Engineer: The target is a YecA family protein from Gammaproteobacteria.

Target sequence: MIKDEKMPLDFDECCNQMLEFGYEVSPSELHGLLSGVVCTGLKIRPDSIITLVLKHVDAETCSERNSETILAMYAFIEREMFSSDSSYTLFLPYDELDLSQRIRCLAAWCQGFLVGFGTASGQRKISNFSPETEEALKDIVNIANLSDDFSTEDDEANEGAYAELVEYLKVAVLLMSSELLAAIKRDD

Starting binder: MKKPTIKERFKFSRDFFKLAERFAKGYEEYLKSSDPKLRKLAKEFKEFVRSFLRNILKKFLKK

This is the structural model for those sequences.
């Protein structure tokens, strides 16, 4: 039985590893970046994945340990996104972190997603998106631009809004991925 | 039921999103179904999911 159905590091471990090697990218932003690439269905080689990440974080080299983590994360995202037996989840801080910091990570996730998606769709030379995909991308842009002005007047409502934005993003990514994968198959 | 509690509202949304997630993963296969009713239903559900998600966004982002 094939296994290996979990993220290579938990969120805090990933934070520590990125900092240890001098990368100034949150794990959420990294996961978003890789999710954006996977979402397009682009066939991409491992060394090209590493190059894309290095360019995003403005670094010249990647330690062997970081390369292994990045590639494992990419493979896990692929499995979660395309496997009918897995649920796709965003890589975000634990619920114990205060809400404003979680929202910053969610925005960072969206920022990374847009870069990865844009780069990969450009390499695929995708010229047209469905109106639904264009709307989803606009929603992701809006979430990427969220600031700390999220109201603190009702903590339960704010927690609910955050949770529903996360669930919305999961569905939006999966619908875009399904449409883009269908387009590839029609070209076959 | 006059107004659902916060807990009840979260459970409903979570159950809906679980259904929507599973639907989104199978969407390509549903579109390729030999049953035209299933193909039509898949397209209608996709439109509904998109509309539902946008309404949630407006509600929680305050325009």
């Amino acid at each position: 039985m094939i296994k290996d159905e979990k993220m290579p590091l938990d969120f805090d471990e990933c934070c520590n590893q990125m900092l240890e090697f001098g990368y100034e990218v949150s794990p959420s932003e990294l996961h978003g970046l890789l999710s954006g690439v996977v979402c397009t269905g682009l066939k991409i080689r491992p060394d090209s994945i590493i190059t894309l990440v290095l360019k995003h974080v403005d670094a010249e080299t990647c330690s062997e340990r970081n390369s292994e983590t990045i590639l494992a994360m990419y493979a896990f995202i692929e499995r979660e996104m395309f496997s009918s037996d897995s649920s796709y989840t965003l890589f975000l801080p634990y619920d114990e972190l205060d809400l404003s910091q979680r929202i910053r990570c969610l925005a960072a996730w969206c920022q990374g997603f847009l870069v990865g998606f844009g780069t990969a769709s450009g390499q695929r030379k995708i010229s047209n998106f469905s109106p639904e995909t264009e709307e989803a991308l606009k929603d992701i842009v809006n979430i990427a631009n969220l600031s700390d002005d999220f109201s603190t007047e009702d903590d339960e409502a704010n927690e609910g809004a955050y949770a529903e934005l996360v669930e919305y993003l999961k569905v939006a990514v999966l619908l875009m991925s399904s449409e883009l994968l269908a387009a590839i198959k029609r070209d076959d | 039921m006059k107004k659902p509690t916060i807990k009840e509202r979260f459970k409903f949304s979570r159950d809906f999103f679980k259904l929507a997630e599973r639907f989104a993963k199978g969407y390509e296969e549903y579109l390729k179904s030999s049953d035209p009713k299933l193909r039509k239903l898949a397209k209608e559900f996709k439109e509904f999911v998109r509309s539902f998600l946008r309404n949630i966004l407006k509600k929680f982002l305050k325009k």

Analyst: Every structure and binding effect here is predicted by computation, not measured in a laboratory.

Engineer: What does Y27→N/R50→E/R54→L do to the binder?

Analyst: It is predicted to bind worse. Neither the start nor this variant, altered in helices 2 and 3, has a reliable placement on the target, so contacts cannot explain why. The start remains the reference, the best design so far.

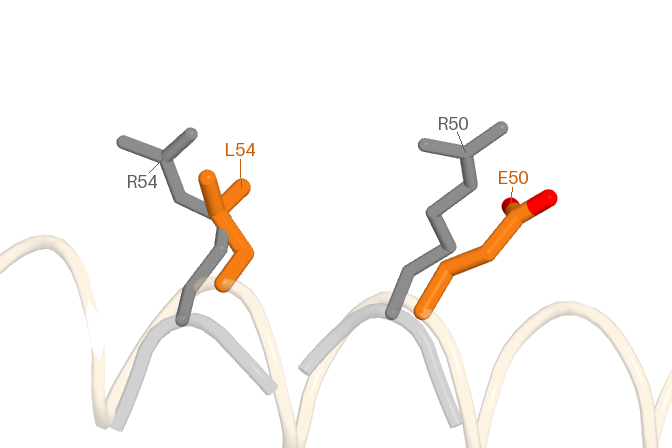
R50→E/R54→L, with the old binder overlaid on the new pose, old side chains gray and new ones orange; target residues, blue in these close-ups, are too distant to appear. The close-ups each come from a single predicted structure, whose polar contacts are dashed; a bond that most other predictions lack is treated as absent in the text.

Engineer: And A24→L/R50→K?

Analyst: A predicted loss, so the start stays. Helix 2 gains bulk and helix 3 keeps its charge, but there is still no dependable pose to interpret.

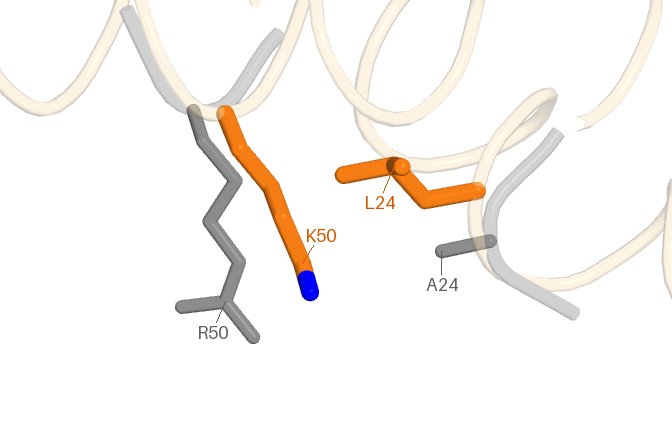
R50→K/A24→L, with the old binder overlaid on the new pose and no target residue near enough to draw.

Engineer: What about A20→L, in helix 2?

Analyst: Predicted binding is about the same. The larger side chain leaves the pose uncertain and is not kept.

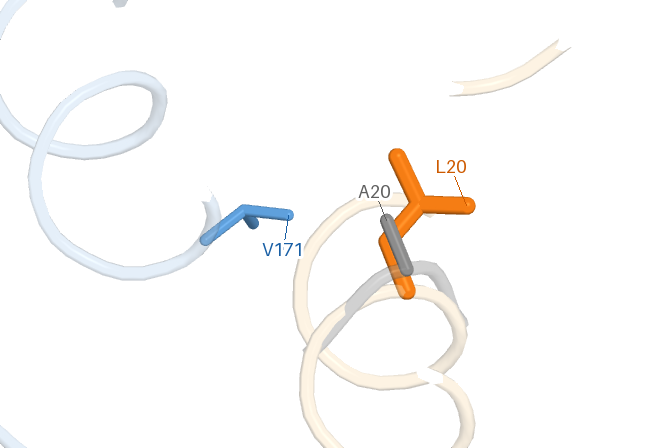
A20→L beside target V171.

Engineer: How does E28→L/L31→K fare?

Analyst: This pair is predicted to bind better and becomes the reference. A credible pose appears, with the binder's L28 against the target's A182, a contact that plausibly suits leucine more than glutamate. Binder K31 sits near the target's similarly charged R186, which is hardly favorable, but the two changes cannot be judged separately.

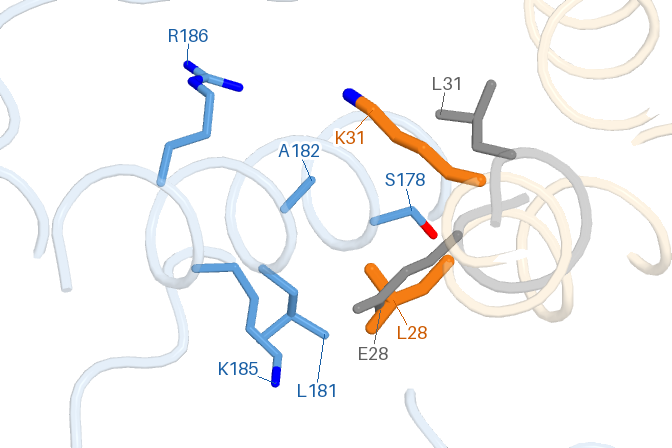
E28→L/L31→K near target S178, A182 and R186.

Engineer: Suppose that position then gets L28→A?

Analyst: The predicted effect is positive, and alanine is carried forward. The binder shifts: instead of resting on the target's A182, residue 28 lies against S178 and E179, with a backbone hydrogen bond to S178. Binder K25 also bonds to S178, and Y27 to target E132, though some contacts elsewhere are lost. A small side chain probably lets helix 2 settle closer.

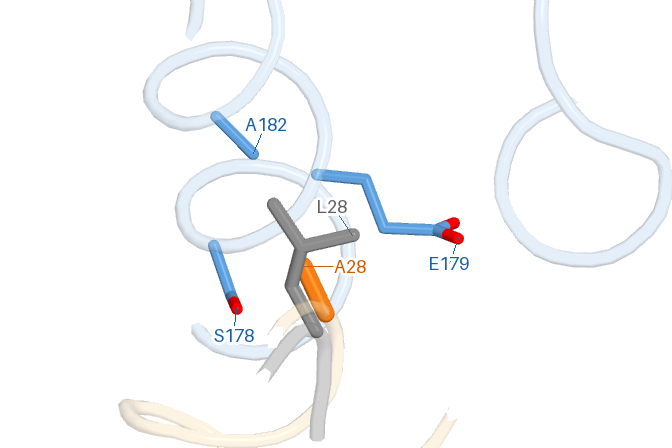
L28→A near target S178, E179 and A182, with the old binder overlaid on the new pose.

Engineer: What comes of F52→W/L53→V/F60→L, in helix 3?

Analyst: A large predicted gain, making this the reference. Binder F52 lay against the target's E164 and Y168; W52 covers E167, Y168 and V171 and hydrogen-bonds to E164, using a ring NH that phenylalanine lacks. V53 retains the contacts with target D139 and Y168. L60 keeps target F150 and A161 but gives up I103, L146 and L165, while binder K59 gains a salt bridge to E164. Tryptophan is an appealing explanation, but no step isolates it.

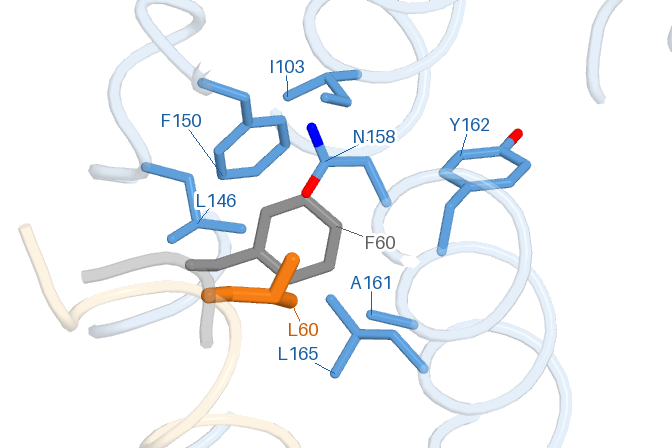
F60→L among target I103, L146, F150, A161 and L165.

Engineer: How about F10→L/L60→Q/K63→N?

Analyst: That is predicted to bind more weakly, and is dropped. In helix 1, F10 rested on the target's A163 and E167, whereas leucine only grazes A163. Polar Q60 keeps target F150 but loses A161, and residue 63 loses its faint contact. Binder W52 also comes away from E167 and Y168, so poorer packing may be responsible.

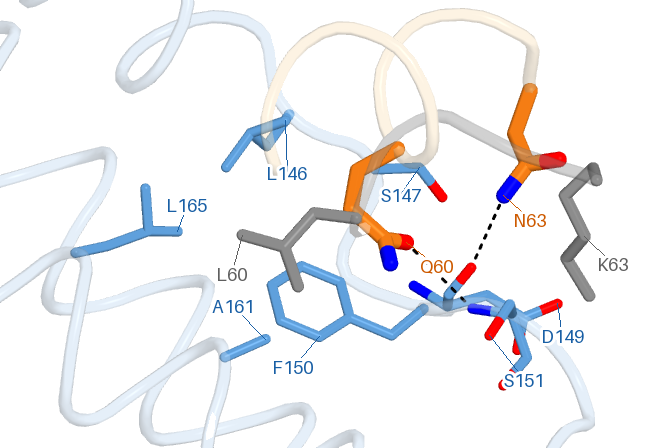
L60→Q/K63→N near target D149, F150, S151 and A161.

Engineer: What follows from Y27→K/K31→R/I56→N?

Analyst: It is predicted to bind much worse, so the reference stands. Binder Y27 hydrogen-bonded to the target's E132 and lay against L175 and E179, K31 formed salt bridges with E132 and E179, and I56 rested on E164 and L165. The variant has no trustworthy pose. Arginine preserves the charge, so losing the ring or the hydrophobic isoleucine seems the likelier cause.

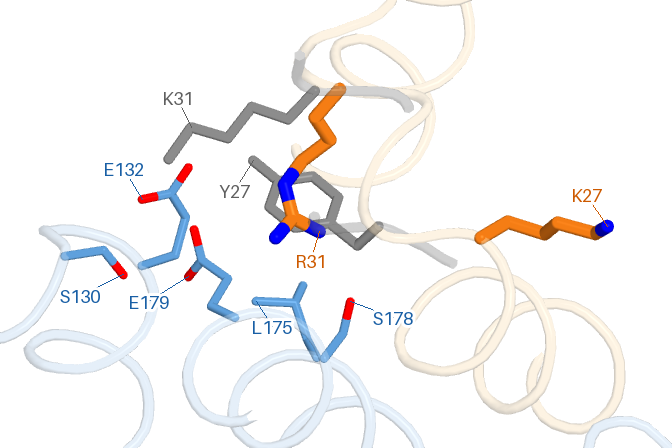
Y27→K/K31→R overlaid on the earlier design's pose, near target E132, L175 and E179.

Engineer: And K46→G/L60→W?

Analyst: The predicted effect is negative, and neither is kept. Binder W60 reaches more of the target than leucine did, including I103, L146, Y162 and L165. But G46 gives up lysine's contact with target E132, and glycine tends to destabilize helices. The binder's Y27 bond to E132 and R50 salt bridge to E135 also disappear. Extra packing in one place may not repay losses elsewhere.

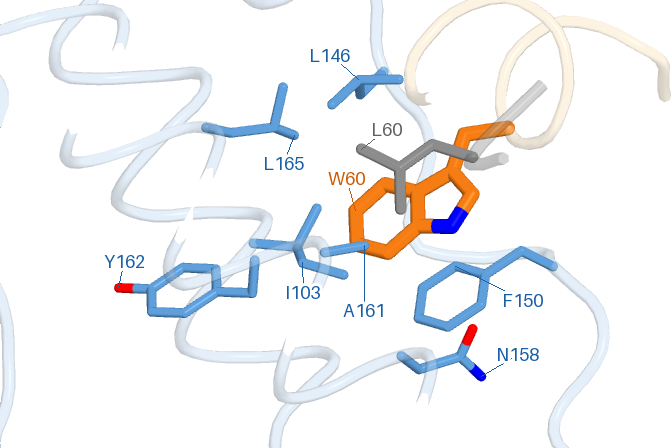
L60→W among target I103, L146, Y162 and L165.

Engineer: What does I56→M do alone?

Analyst: It brings a predicted loss, so isoleucine stays. Methionine adds the target's A161 to the existing contacts with E164 and L165. However, binder K59 loses its salt bridge to E164, and F45 leaves target L175. Isoleucine's compact, branched shape may seat helix 3 better than a long, flexible chain.

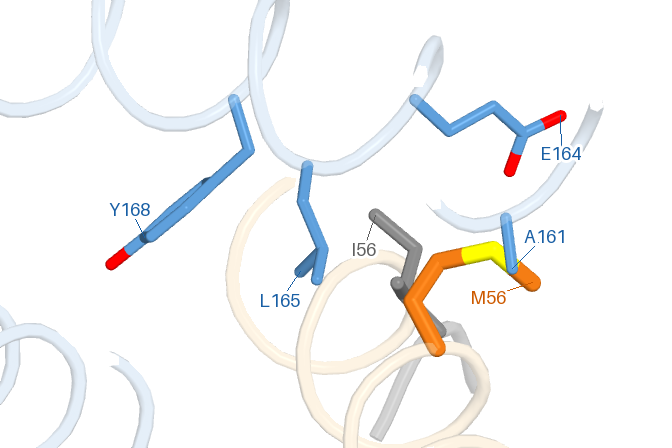
I56→M near target A161, E164 and L165.

Engineer: What happens with Y27→R/I56→Y/K63→G?

Analyst: The variant is predicted to bind far more weakly and is discarded. With no reliable pose, binder residue 27 has no clear hold on the target's E132, L175 and E179, nor 56 on E164 and L165. K63 made little contact anyway. Positive charge may be no substitute for the ring at 27, or tyrosine may crowd 56; both positions again changed together.

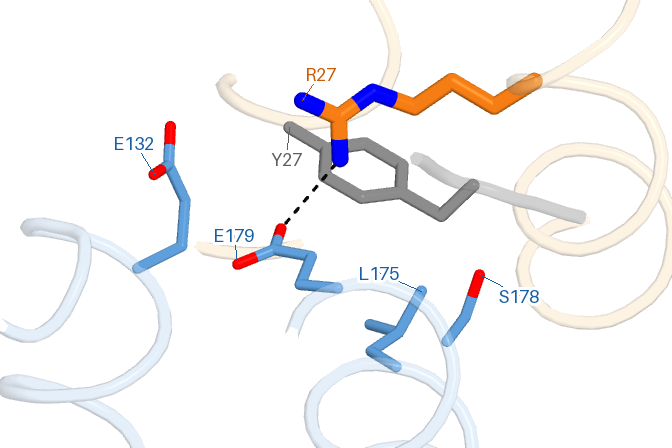
Y27→R near target E132, L175, S178 and E179.

Engineer: How does A24→L/K25→E/F45→L turn out?

Analyst: The predicted effect is strongly negative, and the reference holds. Binder A24 sat against the target's L174 and L175, F45 covered V171 and L175, and K25 hydrogen-bonded to the backbone of E80, S83 and S86. The pose now becomes uncertain. Glutamate cannot donate those bonds, and the leucines may fit the hydrophobic patch poorly.

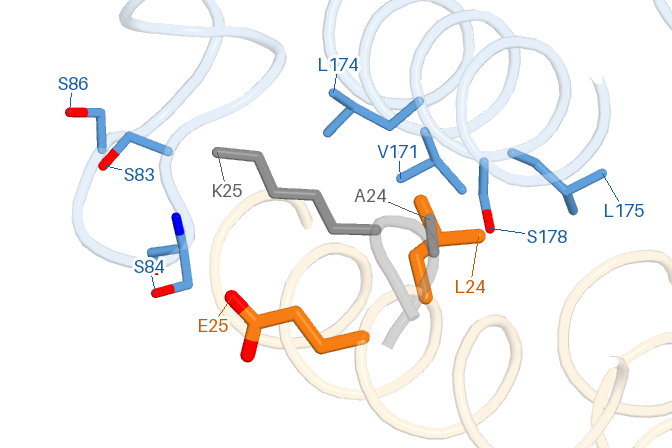
K25→E/A24→L overlaid on the earlier design's pose, near target S83, S86, L174 and L175.

Engineer: And V49→Y/K63→F?

Analyst: A large predicted loss, so both are left behind. Binder V49 simply rested on the target's Y168; tyrosine adds a hydrogen bond to it and reaches V171 and A172. Yet binder F45 loses V171, K25 loses its bonds to target E80 and S86, and F63 finds no lasting partner. The bulky ring at 49 may push other binder residues off the surface.

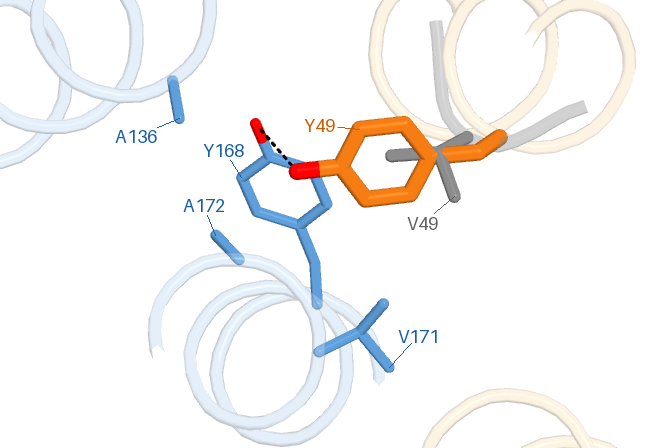
V49→Y near target A136, Y168, V171 and A172.

Engineer: What about A28→E/I56→V/K59→L?

Analyst: This is predicted to bind much more weakly and is not adopted. Binder E28 loses the backbone bond to the target's S178 and puts negative charge beside E179. L59 gives up the salt bridge to target E164, only brushing N158. V56 keeps isoleucine's partners and adds A161, but the pose shifts. The charge changes look like poor matches for this acidic surface.

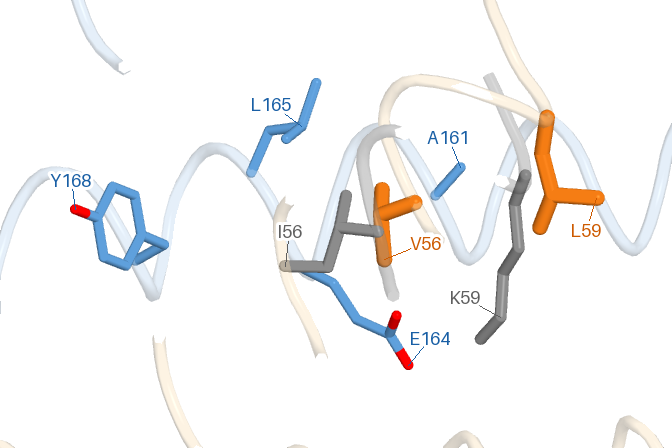
I56→V/K59→L near target A161, E164, L165 and Y168.

Engineer: What is the result of F17→Y/E21→M/K32→N, in helix 2?

Analyst: It is predicted to bind more tightly and becomes the reference. Binder E21 sat near the target's negative E167; methionine removes that pairing, keeps K170 and L174, and adds S86 and Y88. N32 likewise removes a positive charge near target R186. Y17 rests on E167 as phenylalanine did. Less repulsion and broader packing could both contribute, even though binder K25 loses its bond to S86.

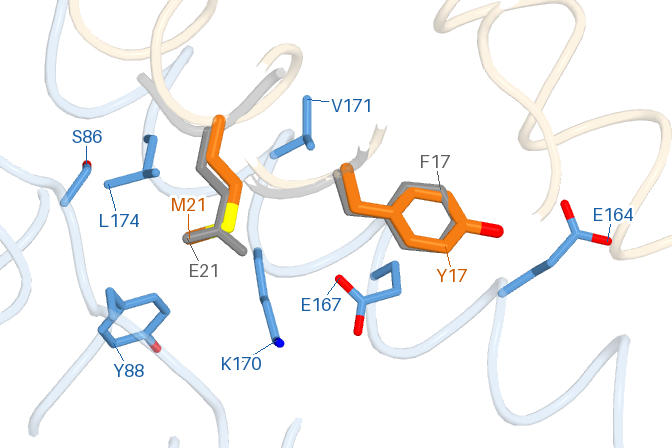
E21→M/F17→Y near target S86, Y88, E167, K170 and L174.

Engineer: And I56→S/L57→M?

Analyst: That pair is predicted to bind worse, leaving the reference in place. Binder M57 extends beyond the target's L165 to N142, I143 and L146. S56 keeps L165 but trades packing on A161 and E164 for a hydrogen bond to E164, while binder W52 loses its own bond there. Serine may be too small and polar to replace isoleucine.

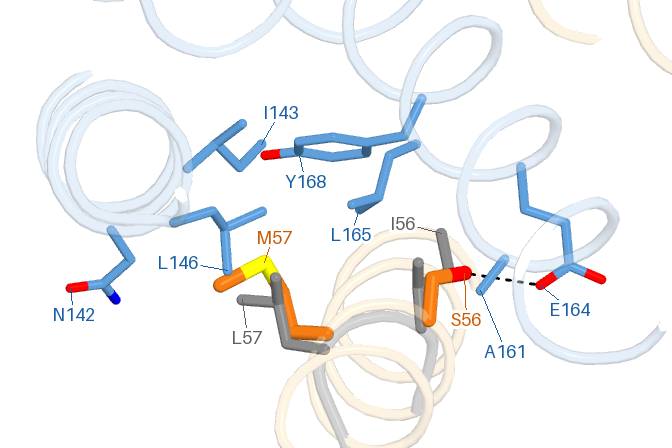
L57→M/I56→S near target N142, I143, L146, E164 and L165.

Engineer: Which design is best overall?

Analyst: The one carrying F17→Y/E21→M/E28→A/L31→K/K32→N/F52→W/L53→V/F60→L. It is predicted to bind far better than the start, with a confidently modelled interface.

Final binder: MKKPTIKERFKFSRDFYKLAMRFAKGYAEYKNSSDPKLRKLAKEFKEFVRSWVRNILKKLLKK

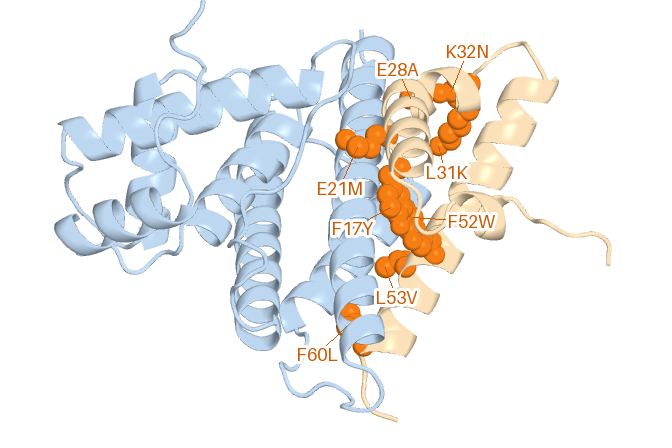
The whole final complex, with the target pale blue, the binder pale orange and side chains that differ from the start as orange spheres.

Engineer: What does this target want from a binder?

Analyst: The predictions favor helices 2 and 3 presenting closely fitted hydrophobic side chains, bordered by positive charges. In helix 2, that means methionine at 21 against target Y88 and L174, alanines at 24 and 28 along the target helix from L174 to E179, and tyrosine at 27 spanning E132 and L175. In helix 3, F45 covers target V171 and L175, valines at 49 and 53 meet Y168, W52 combines packing with a bond to E164, and I56, L57 and L60 lie over A161 and L165.

Around that core, binder K31, K46, R50, K59 and K62 pair with the target's acidic E132, E179, E135, E164 and D149, while K25 donates a hydrogen bond to the backbone at M81.

The predictions argue against acids at binder positions 21, 25 and 28, positive charge near target R186, losing the ring at 27, and added bulk at 24, 49 or 60 that may disturb other contacts. Most of these preferences are inferred from combined changes; alanine over leucine at 28 and isoleucine over methionine at 56 have the most direct support.